Q: What chemical problem does this site pose?

A: The target, a low molecular weight phosphatase family protein from Oceanospirillales, presents a largely helical surface where glutamates and arginines surround an exposed phenylalanine. A binder has to cover that nonpolar ring while accommodating charges of both signs. All structures and outcomes here are model predictions, with no experimental test behind them.

Q: The target sequence is: MPRALFLCTGNSCRSIIGEALLNHLGGTHWQAFSAGSQPLGQVNPNAVDVLKRHSIQIENFSSQSWNEYQQDFDLIITVCGNAAEENCPVPNSDKLSVHWGLEDPAHATGTAEEIATAFDRTYFELEARIKELLTLDWSKLNQQQRQQHCLQIHQQMLLAS

The starting binder, a 77-residue minibinder, is: GSLVSKLREKAAKYAKKFSPKRAINFAYYALYIMRRNGIEPSDEDIKRLRRLGKREAKRGDPKAFERILEEVLEIIR

Folding the sequences together gives this model.
């Protein structure tokens, strides 16, 4: 069962939603985790809210440092780095890693509905990418093919067509 | 209904000052409001609206919100 790490700066929004989605949609085929390079120490309540609104099971979520993980991951997905002020962690070169940079929903302002919409946007953008990941026959791909397919998933989601 | 009224009101507000971000956000707002009103969009509807929001953002035309709203109303029916 491949193990994926969703990694960002704060580990409170994007990486939490990614972890929850892959665990939910992947069933017994994937195990997902999340961490931060500078963890905020708590999960954003709006990240919890969006997951609940989509009936995604929330288990053992925490905002934690990626330095605390001693295990190998088959895939590391960075989801930060869209804003110039946000330094996205760079995994060690011997690990399979891809960058799926997304806008930080924690920066959303406005009405409660506008903030909820920003978290729905993050949810759907990650869901679309994760659903494509789950179409891959992971065990039959080598490391180069795995990285190429994950990059193509992100590139296709950025296109308007 | 109040669903359609909320969608029309938001579309009108966003049309007063177009931005690419507003086009994308209006598509996601429609998905949010549908679900809050008990309407579950299909995977294909979500994909269609996500793509339409991004396409309208590139187009740069304030009529974006009318076109997105028309698609949403077809989905609701």
């Amino acid at each position: 069962m491949p193990r994926a790490l969703f990694l960002c700066t704060g580990n409170s929004c994007r990486s939490i939603i990614g972890e929850a989605l892959l665990n939910h949609l992947g069933g017994t085929h994937w195990q997902a985790f999340s961490a931060g390079s500078q963890p905020l120490g708590q999960v954003n309540p709006n990240a919890v809210d969006v997951l609940k609104r989509h009936s995604i099971q929330i288990e053992n979520f925490s905002s934690q440092s990626w330095n605390e993980y001693q295990q190998d991951f088959d895939l590391i997905i960075t989801v930060c780095g869209n804003a110039a002020e946000e330094n996205c962690p760079v995994p060690n070169s011997d690990k399979l890693s891809v960058h799926w940079g997304l806008e930080d929903p924690a920066h959303a302002t406005g009405t409660a509905e506008e903030i909820a919409t920003a978290f729905d946007r993050t949810y759907f953008e990650l869901e679309a990418r994760i659903k494509e990941l789950l179409t891959l026959d992971w065990s039959k791909l080598n490391q180069q093919q795995r990285q190429q397919h994950c990059l193509q998933i992100h590139q296709q989601m950025l296109l308007a067509s | 209904g109040s669903l359609v009224s909320k969608l029309r009101e938001k579309a009108a507000k966003y049309a007063k000052k177009f931005s690419p971000k507003r086009a994308i956000n209006f598509a996601y707002y429609a998905l949010y409001i549908m679900r809050r009103n008990g309407i579950e969009p299909s995977d294909e509807d979500i994909k269609r609206l996500r793509r339409l929001g991004k396409r309208e953002a590139k187009r740069g035309d304030p009529k974006a919100f009318e076109r997105i709203l028309e698609e949403v109303l077809e989905i609701i029916r």

How do they meet?

A: Binder helix 2 lies across target Arg121 and Phe124, helix 1 offers lysines to target Glu113 and Glu114, and helix 3 reaches the target's C-terminal end. Each trial makes substitutions in the parent, the best binder so far, and is compared with it.

Q: What happens in the first trial, Ile33 to His with Arg55 to Val?

A: The pair is predicted to be severely damaging. In the parent, Ile33 on helix 2 only grazes target Glu113, and Arg55 on helix 3 brushes target Ala160 and Ser161. The variant has no reliable pose, which such marginal contacts do not explain.

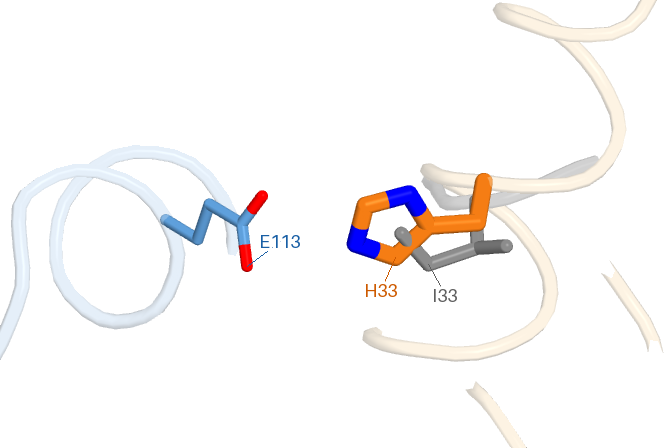
Ile33 to His near target Glu113, with the old side chain gray, the new one orange and the target blue. Dashes in these pictures mark polar contacts in a single prediction; the text counts only contacts that most of the models share.

Q: And Leu31 to Lys with Arg50 to Phe?

A: This ranks far worse, again without a dependable pose. Leu31 on helix 2 normally rests against target Phe124, while Arg50 on helix 3 skims target Glu125, Ala128 and Met157. Putting a charge against the ring may be costly, but either substitution could be responsible.

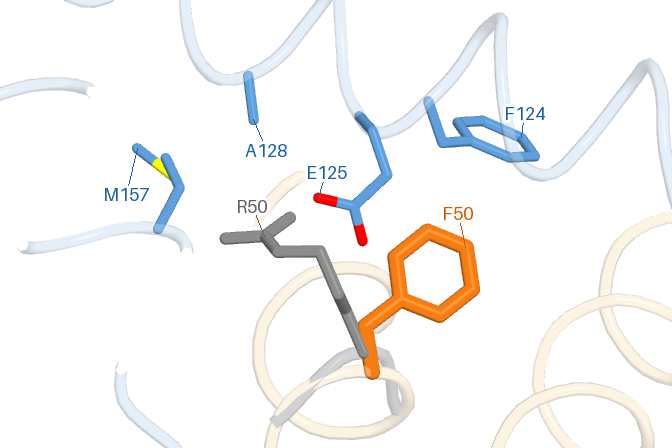
Arg50 to Phe, overlaid on the earlier design's pose, with target Phe124, Glu125, Ala128 and Met157.

Q: How does Arg36 to Lys with Lys63 to Glu fare?

A: The calculation favors it, and it becomes the parent. Arg36 on helix 2 had no lasting contact, whereas Lys36 forms a salt bridge with target Glu113, although binder Tyr29 stops packing there. Position 63, on helix 4, makes no stable contact either way. The bridge is a plausible contributor, but the substitutions arrive together.

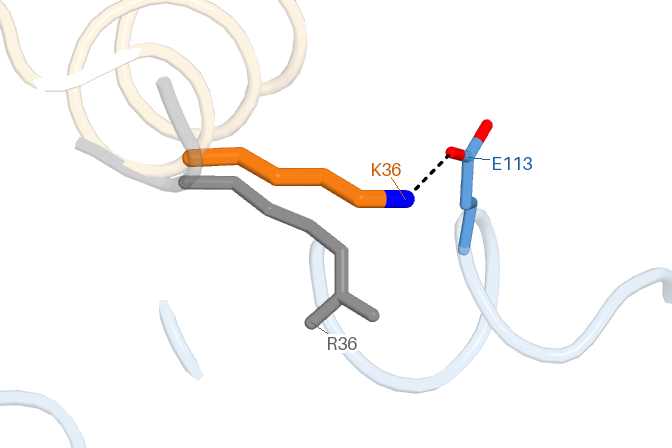
Arg36 to Lys beside target Glu113.

Q: What about Lys54 to Tyr?

A: The modelled interaction gets stronger, so Tyr54 is carried forward. On helix 3, the lysine formed a salt bridge with target Glu125, hydrogen-bonded to the Met157 backbone and touched Ala160. Tyrosine hydrogen-bonds to Glu125 and packs against both it and Ala160, while binder Lys58 gains a hydrogen bond to the target's Leu159 backbone. A broad ring may suit this spot better than a flexible chain.

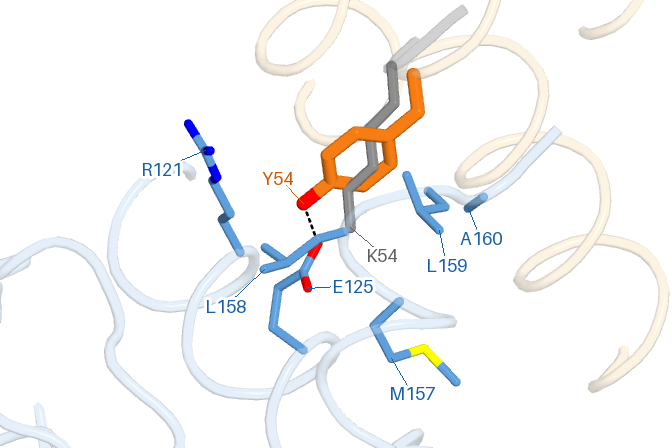
Lys54 to Tyr among target Arg121, Glu125 and Met157 through Ala160.

Q: What comes of Arg50 to Ser with Arg55 to Gln?

A: It ranks worse. Ser50 gives up arginine's light touch around target Phe124 and Glu125, and Gln55 stays peripheral. Some contacts appear along helix 3, but binder Asn25 loses its hydrogen bond to target Arg121, and binder Tyr28 lets go of Glu125. Changes at the edge seem able to disturb the center.

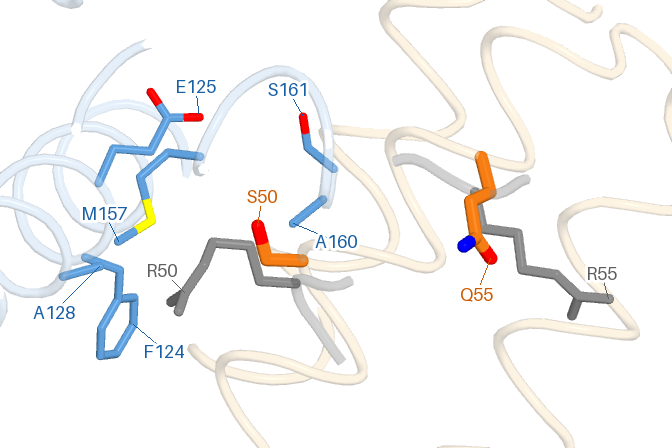
Arg50 to Ser and Arg55 to Gln, with target Phe124, Glu125, Ala128, Met157, Ala160 and Ser161.

Q: And Arg35 to Tyr?

A: That is disfavored by the calculation. From helix 2, arginine hydrogen-bonds to target His54 and the Arg53 backbone. Tyrosine keeps the packing on His54 and adds some on Phe124, but makes neither bond, and binder Arg50 ends up near the like charge of target Arg129. Extra packing apparently cannot replace arginine's hydrogen bonds.

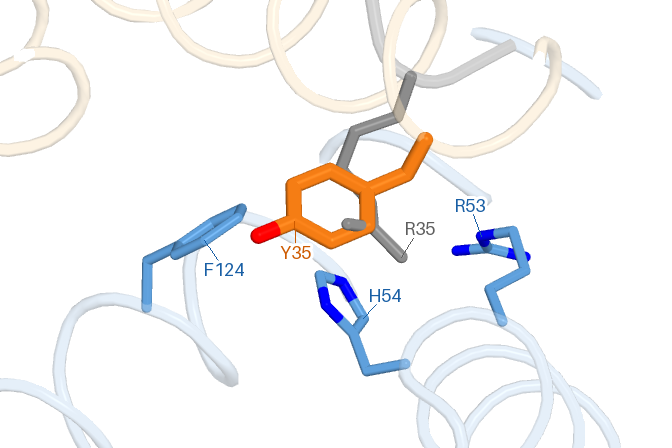
Arg35 to Tyr with target Arg53, His54 and Phe124.

Q: Suppose Arg35 to Tyr is combined with Tyr54 to Phe?

A: The modelled interaction gets much weaker. Position 35 loses the same bonds, and Phe54, lacking a hydroxyl, leaves target Glu125 and Ala160 for Ser161. Binder Ile24 and Asn25 also detach from target Arg121. The drop exceeds that for Tyr35 alone, suggesting that Phe54 adds a cost in this setting.

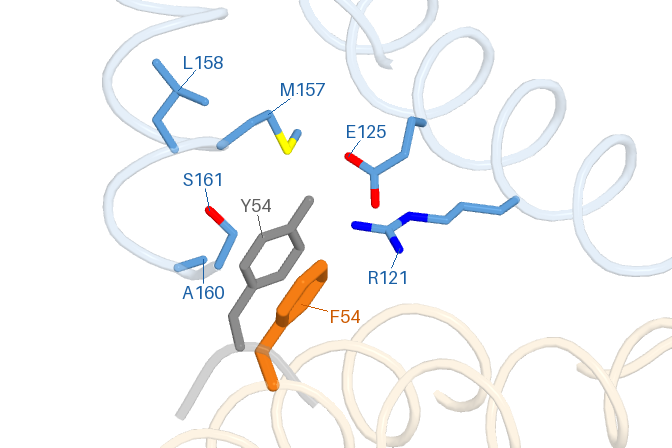
Tyr54 to Phe near target Arg121, Glu125, Met157, Ala160 and Ser161.

Q: What does Tyr32 to Phe do?

A: It is predicted to be tolerated, and the parent stays. This helix 2 ring still lies against target Arg53, Glu113 and Ala116, losing only Asp120. The hydroxyl therefore looks dispensable.

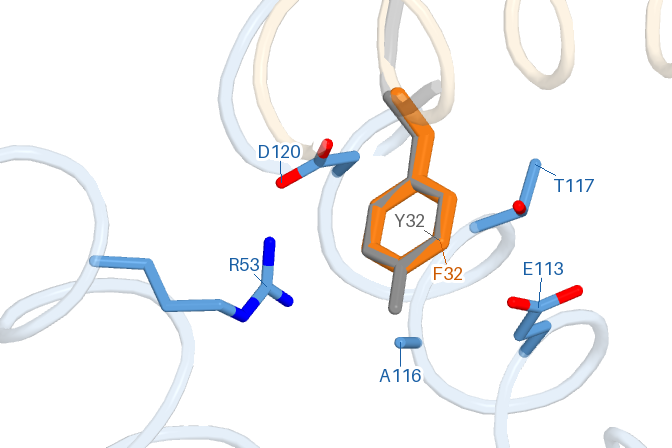
Tyr32 to Phe with target Arg53, Glu113, Ala116, Thr117 and Asp120.

Q: And Tyr54 to Gln?

A: Glutamine ranks worse. It touches target Ala160 and hydrogen-bonds to the Met157 backbone, as lysine did, but abandons Glu125. Binder Tyr28 also stops packing on Glu125, and binder Lys58 loses its backbone bond. Hydrogen-bonding ability alone seems a poor replacement for the ring.

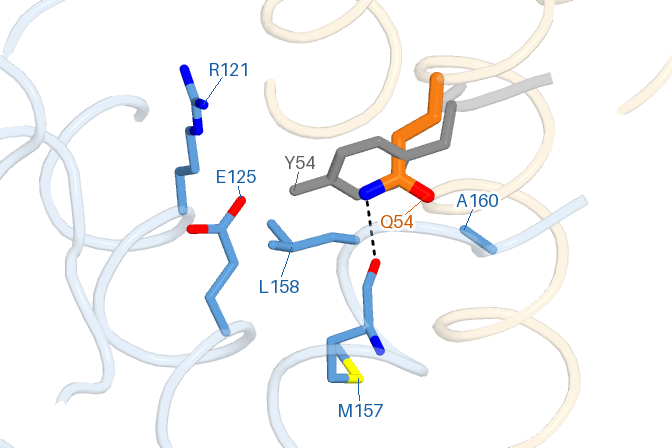
Tyr54 to Gln near target Arg121, Glu125, Met157, Leu158 and Ala160.

Q: How about Ile24 to Tyr with Leu31 to Ser?

A: These helix 2 substitutions are strongly disfavored by the calculation. Tyr24 packs on target Arg121 as isoleucine did, but little Ser31 hardly reaches Phe124. Binder Arg35 shifts toward target Asp120 and Phe124, leaving the Arg53 backbone. Lost cover over Phe124 is a likely cause, though the bulkier Tyr24 may contribute.

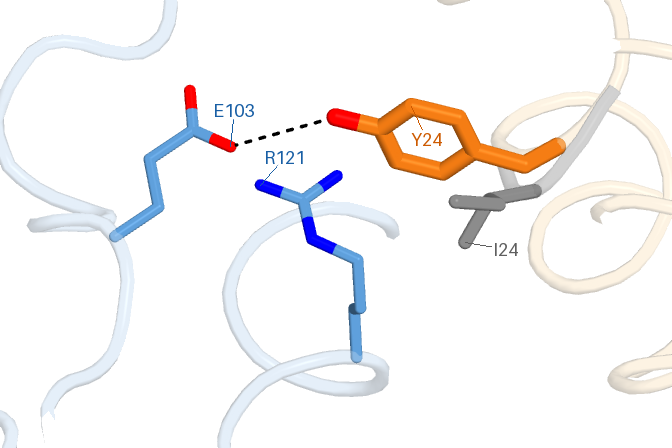
Ile24 to Tyr beside target Glu103 and Arg121.

Q: What is the outcome of Lys10 to Met with Lys47 to Arg?

A: The pair is predicted to be advantageous and becomes the parent. On helix 1, Met10 trades a salt bridge with target Glu114 for packing against it, and binder Tyr14 gains a hydrogen bond to that glutamate. Position 47 on helix 3 has no persistent contact before or after. Exposed salt bridges compete with water, so the trade may be worthwhile, but neither substitution is isolated.

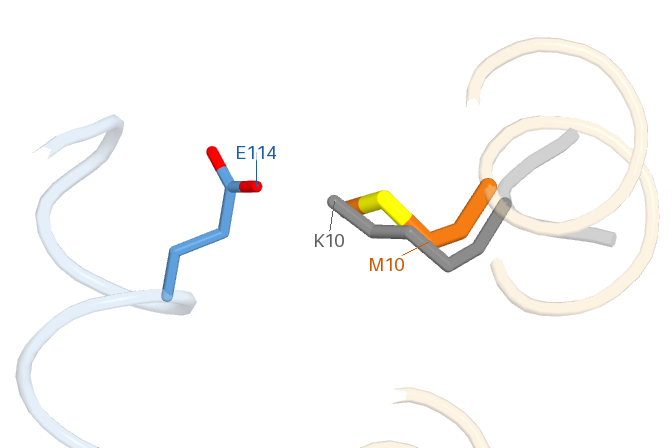
Lys10 to Met beside target Glu114.

Q: And Lys13 to His with Leu31 to Ile?

A: The variant ranks far worse. Lys13 on helix 1 formed a salt bridge with target Glu114, which the shorter, mostly neutral histidine loses. Ile31 still packs on target Phe124, but binder Tyr32 comes off target Arg53. The missing bridge could matter, as could isoleucine's branching close to the helix backbone.

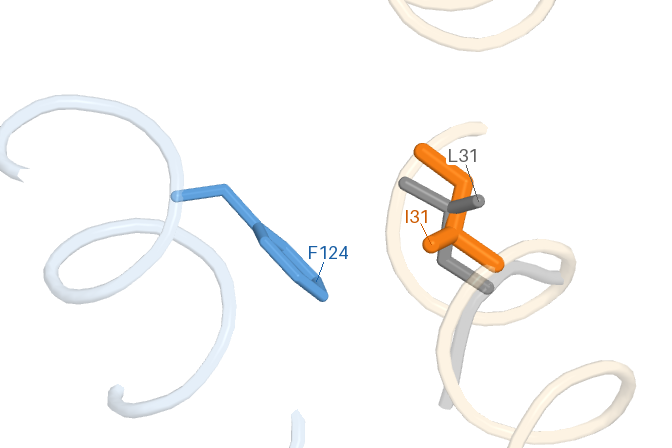
Leu31 to Ile against target Phe124.

Q: What about Leu31 to His with Ile46 to Leu?

A: The ranking is essentially unchanged, and neither is kept. His31 and, from helix 3, Leu46 both pack on target Phe124 like their predecessors. Binder Tyr29 exchanges its hydrogen bond to target Glu113 for packing, and binder Tyr32 and Arg35 lose contacts with Arg53. At least alongside Leu46, a flat ring seems able to stand in for Leu31.

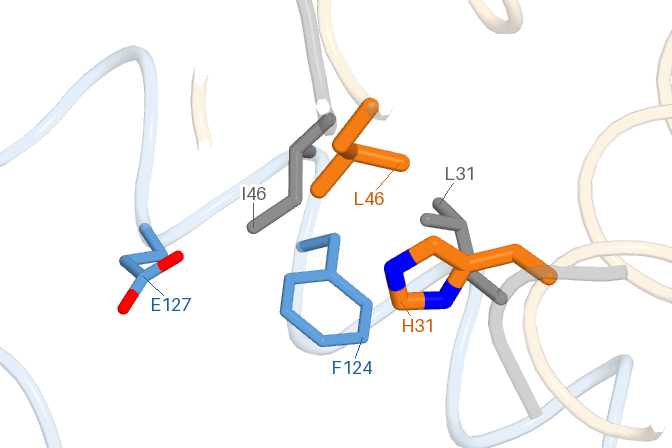
Ile46 to Leu and Leu31 to His, with target Phe124 and Glu127.

Q: How does Lys6 to Met with Leu31 to Val fare?

A: It is predicted to be very damaging, and no trustworthy pose emerges. Methionine cannot reproduce the salt bridge from Lys6 on helix 1 to target Glu113, and valine has less reach than leucine toward target Phe124. Either loss might account for the result.

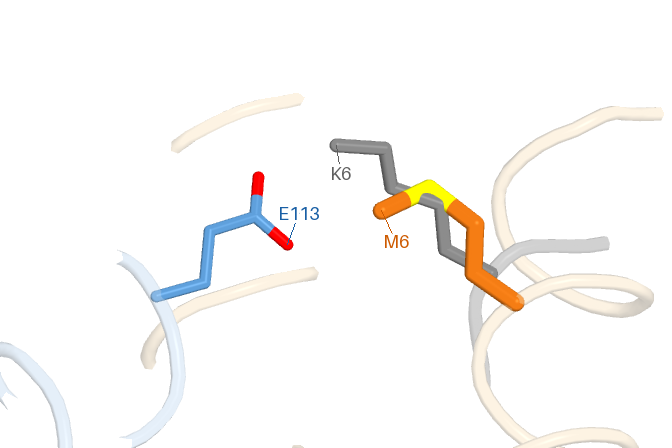
Lys6 to Met near target Glu113.

Q: And Tyr28 to Phe with Arg51 to Ile?

A: The calculation is roughly neutral, so the parent stands. Phe28 on helix 2 keeps the packing on target Arg121 and Phe124 but loses Glu125, hydrogen bond included. Ile51 on helix 3 loosens arginine's contact with target Ala160. Binder Arg50 now forms a salt bridge with Glu125, which may compensate.

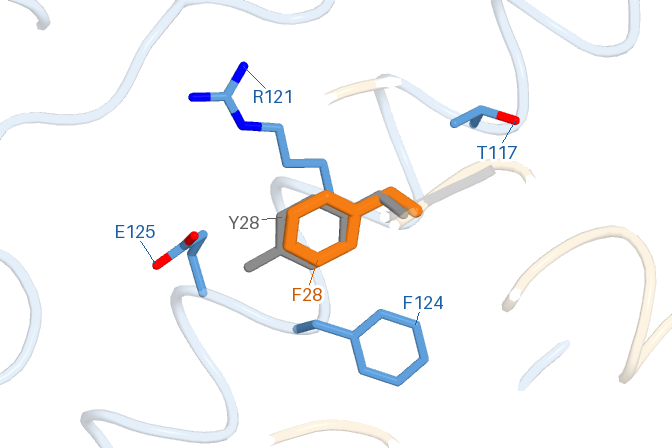
Tyr28 to Phe with target Thr117, Arg121, Phe124 and Glu125.

Q: What happens with Lys36 to Arg?

A: This reversal is predicted to be tolerated, though it is not adopted. The salt bridge with target Glu113 disappears without a clear cost. That casts doubt on the bridge as the source of the earlier gain, and leaves open a role for binder Glu63.

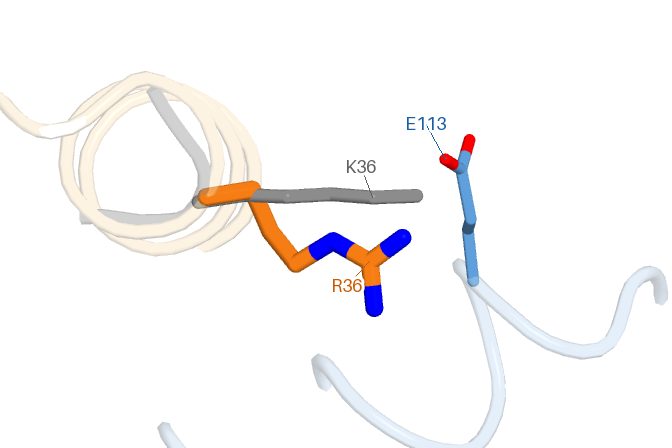
Lys36 to Arg beside target Glu113.

Q: And Tyr54 to Phe by itself?

A: It ranks about level with the parent, which is retained. Phenylalanine loses the hydrogen bond to target Glu125 and sits only loosely there, while binder Arg50 picks up a salt bridge to that glutamate. With lysine and glutamine both behind tyrosine, the ring appears to matter more than the hydroxyl, at least with Arg35 present.

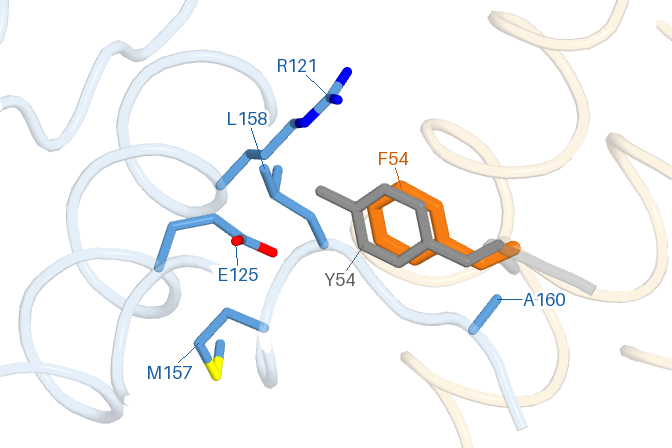
Tyr54 to Phe near target Arg121, Glu125, Met157, Leu158 and Ala160.

Q: What does Tyr29 to Ser do?

A: The modelled interaction gets far weaker, with no convincing pose. Tyr29 on helix 2 hydrogen-bonds to target Glu113, and serine's hydroxyl is probably too close to the backbone to reach. Since an earlier variant lost that bond without penalty, the ring's bulk may be the greater loss.

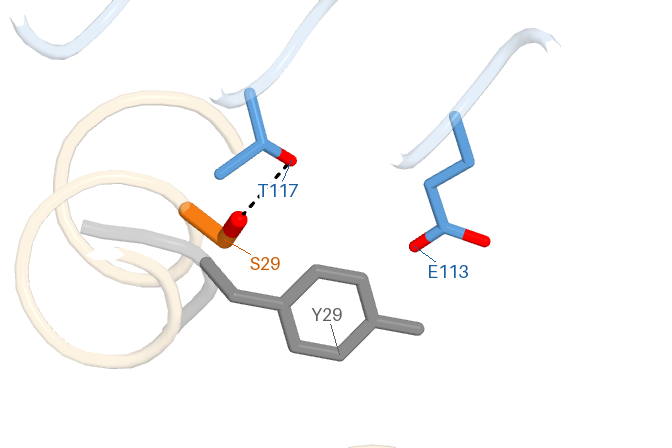
Tyr29 to Ser near target Glu113 and Thr117.

Q: Which design is best overall?

A: The current parent, carrying Lys10 to Met, Arg36 to Lys, Lys47 to Arg, Lys54 to Tyr and Lys63 to Glu. It ranks far better than the start, and its interface is predicted with confidence.

Its sequence is: GSLVSKLREMAAKYAKKFSPKRAINFAYYALYIMRKNGIEPSDEDIRRLRRLGYREAKRGDPEAFERILEEVLEIIR

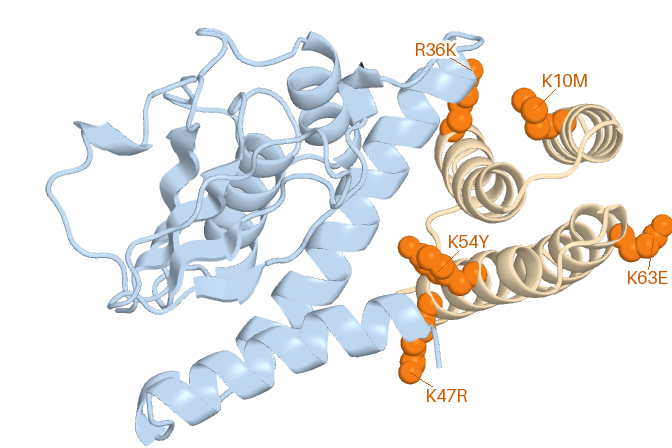
The whole final complex, with the target pale blue, the binder pale orange and side chains that differ from the start as orange spheres.

Q: So what does this target want from a binder?

A: The predictions favor covering target Phe124 with an aromatic at binder position 28, Leu or perhaps His at 31, and Ile or Leu at 46. They favor rings at 32 and 54, where the hydroxyls can be optional, Tyr29 facing target Glu113, and Arg35 bonding to target His54 and the Arg53 backbone. The best model also has Ile24 and Asn25 against target Arg121, and Lys6, Met10, Lys13 and Tyr14 around Glu113 and Glu114.

The clearest substitutions to avoid are Ser at 29, Tyr at 35, and Gln or Lys at 54. Lys, Ser, Ile and Val at 31 are suspect too, as is removing Lys6 or Lys13, though each appears only alongside another substitution.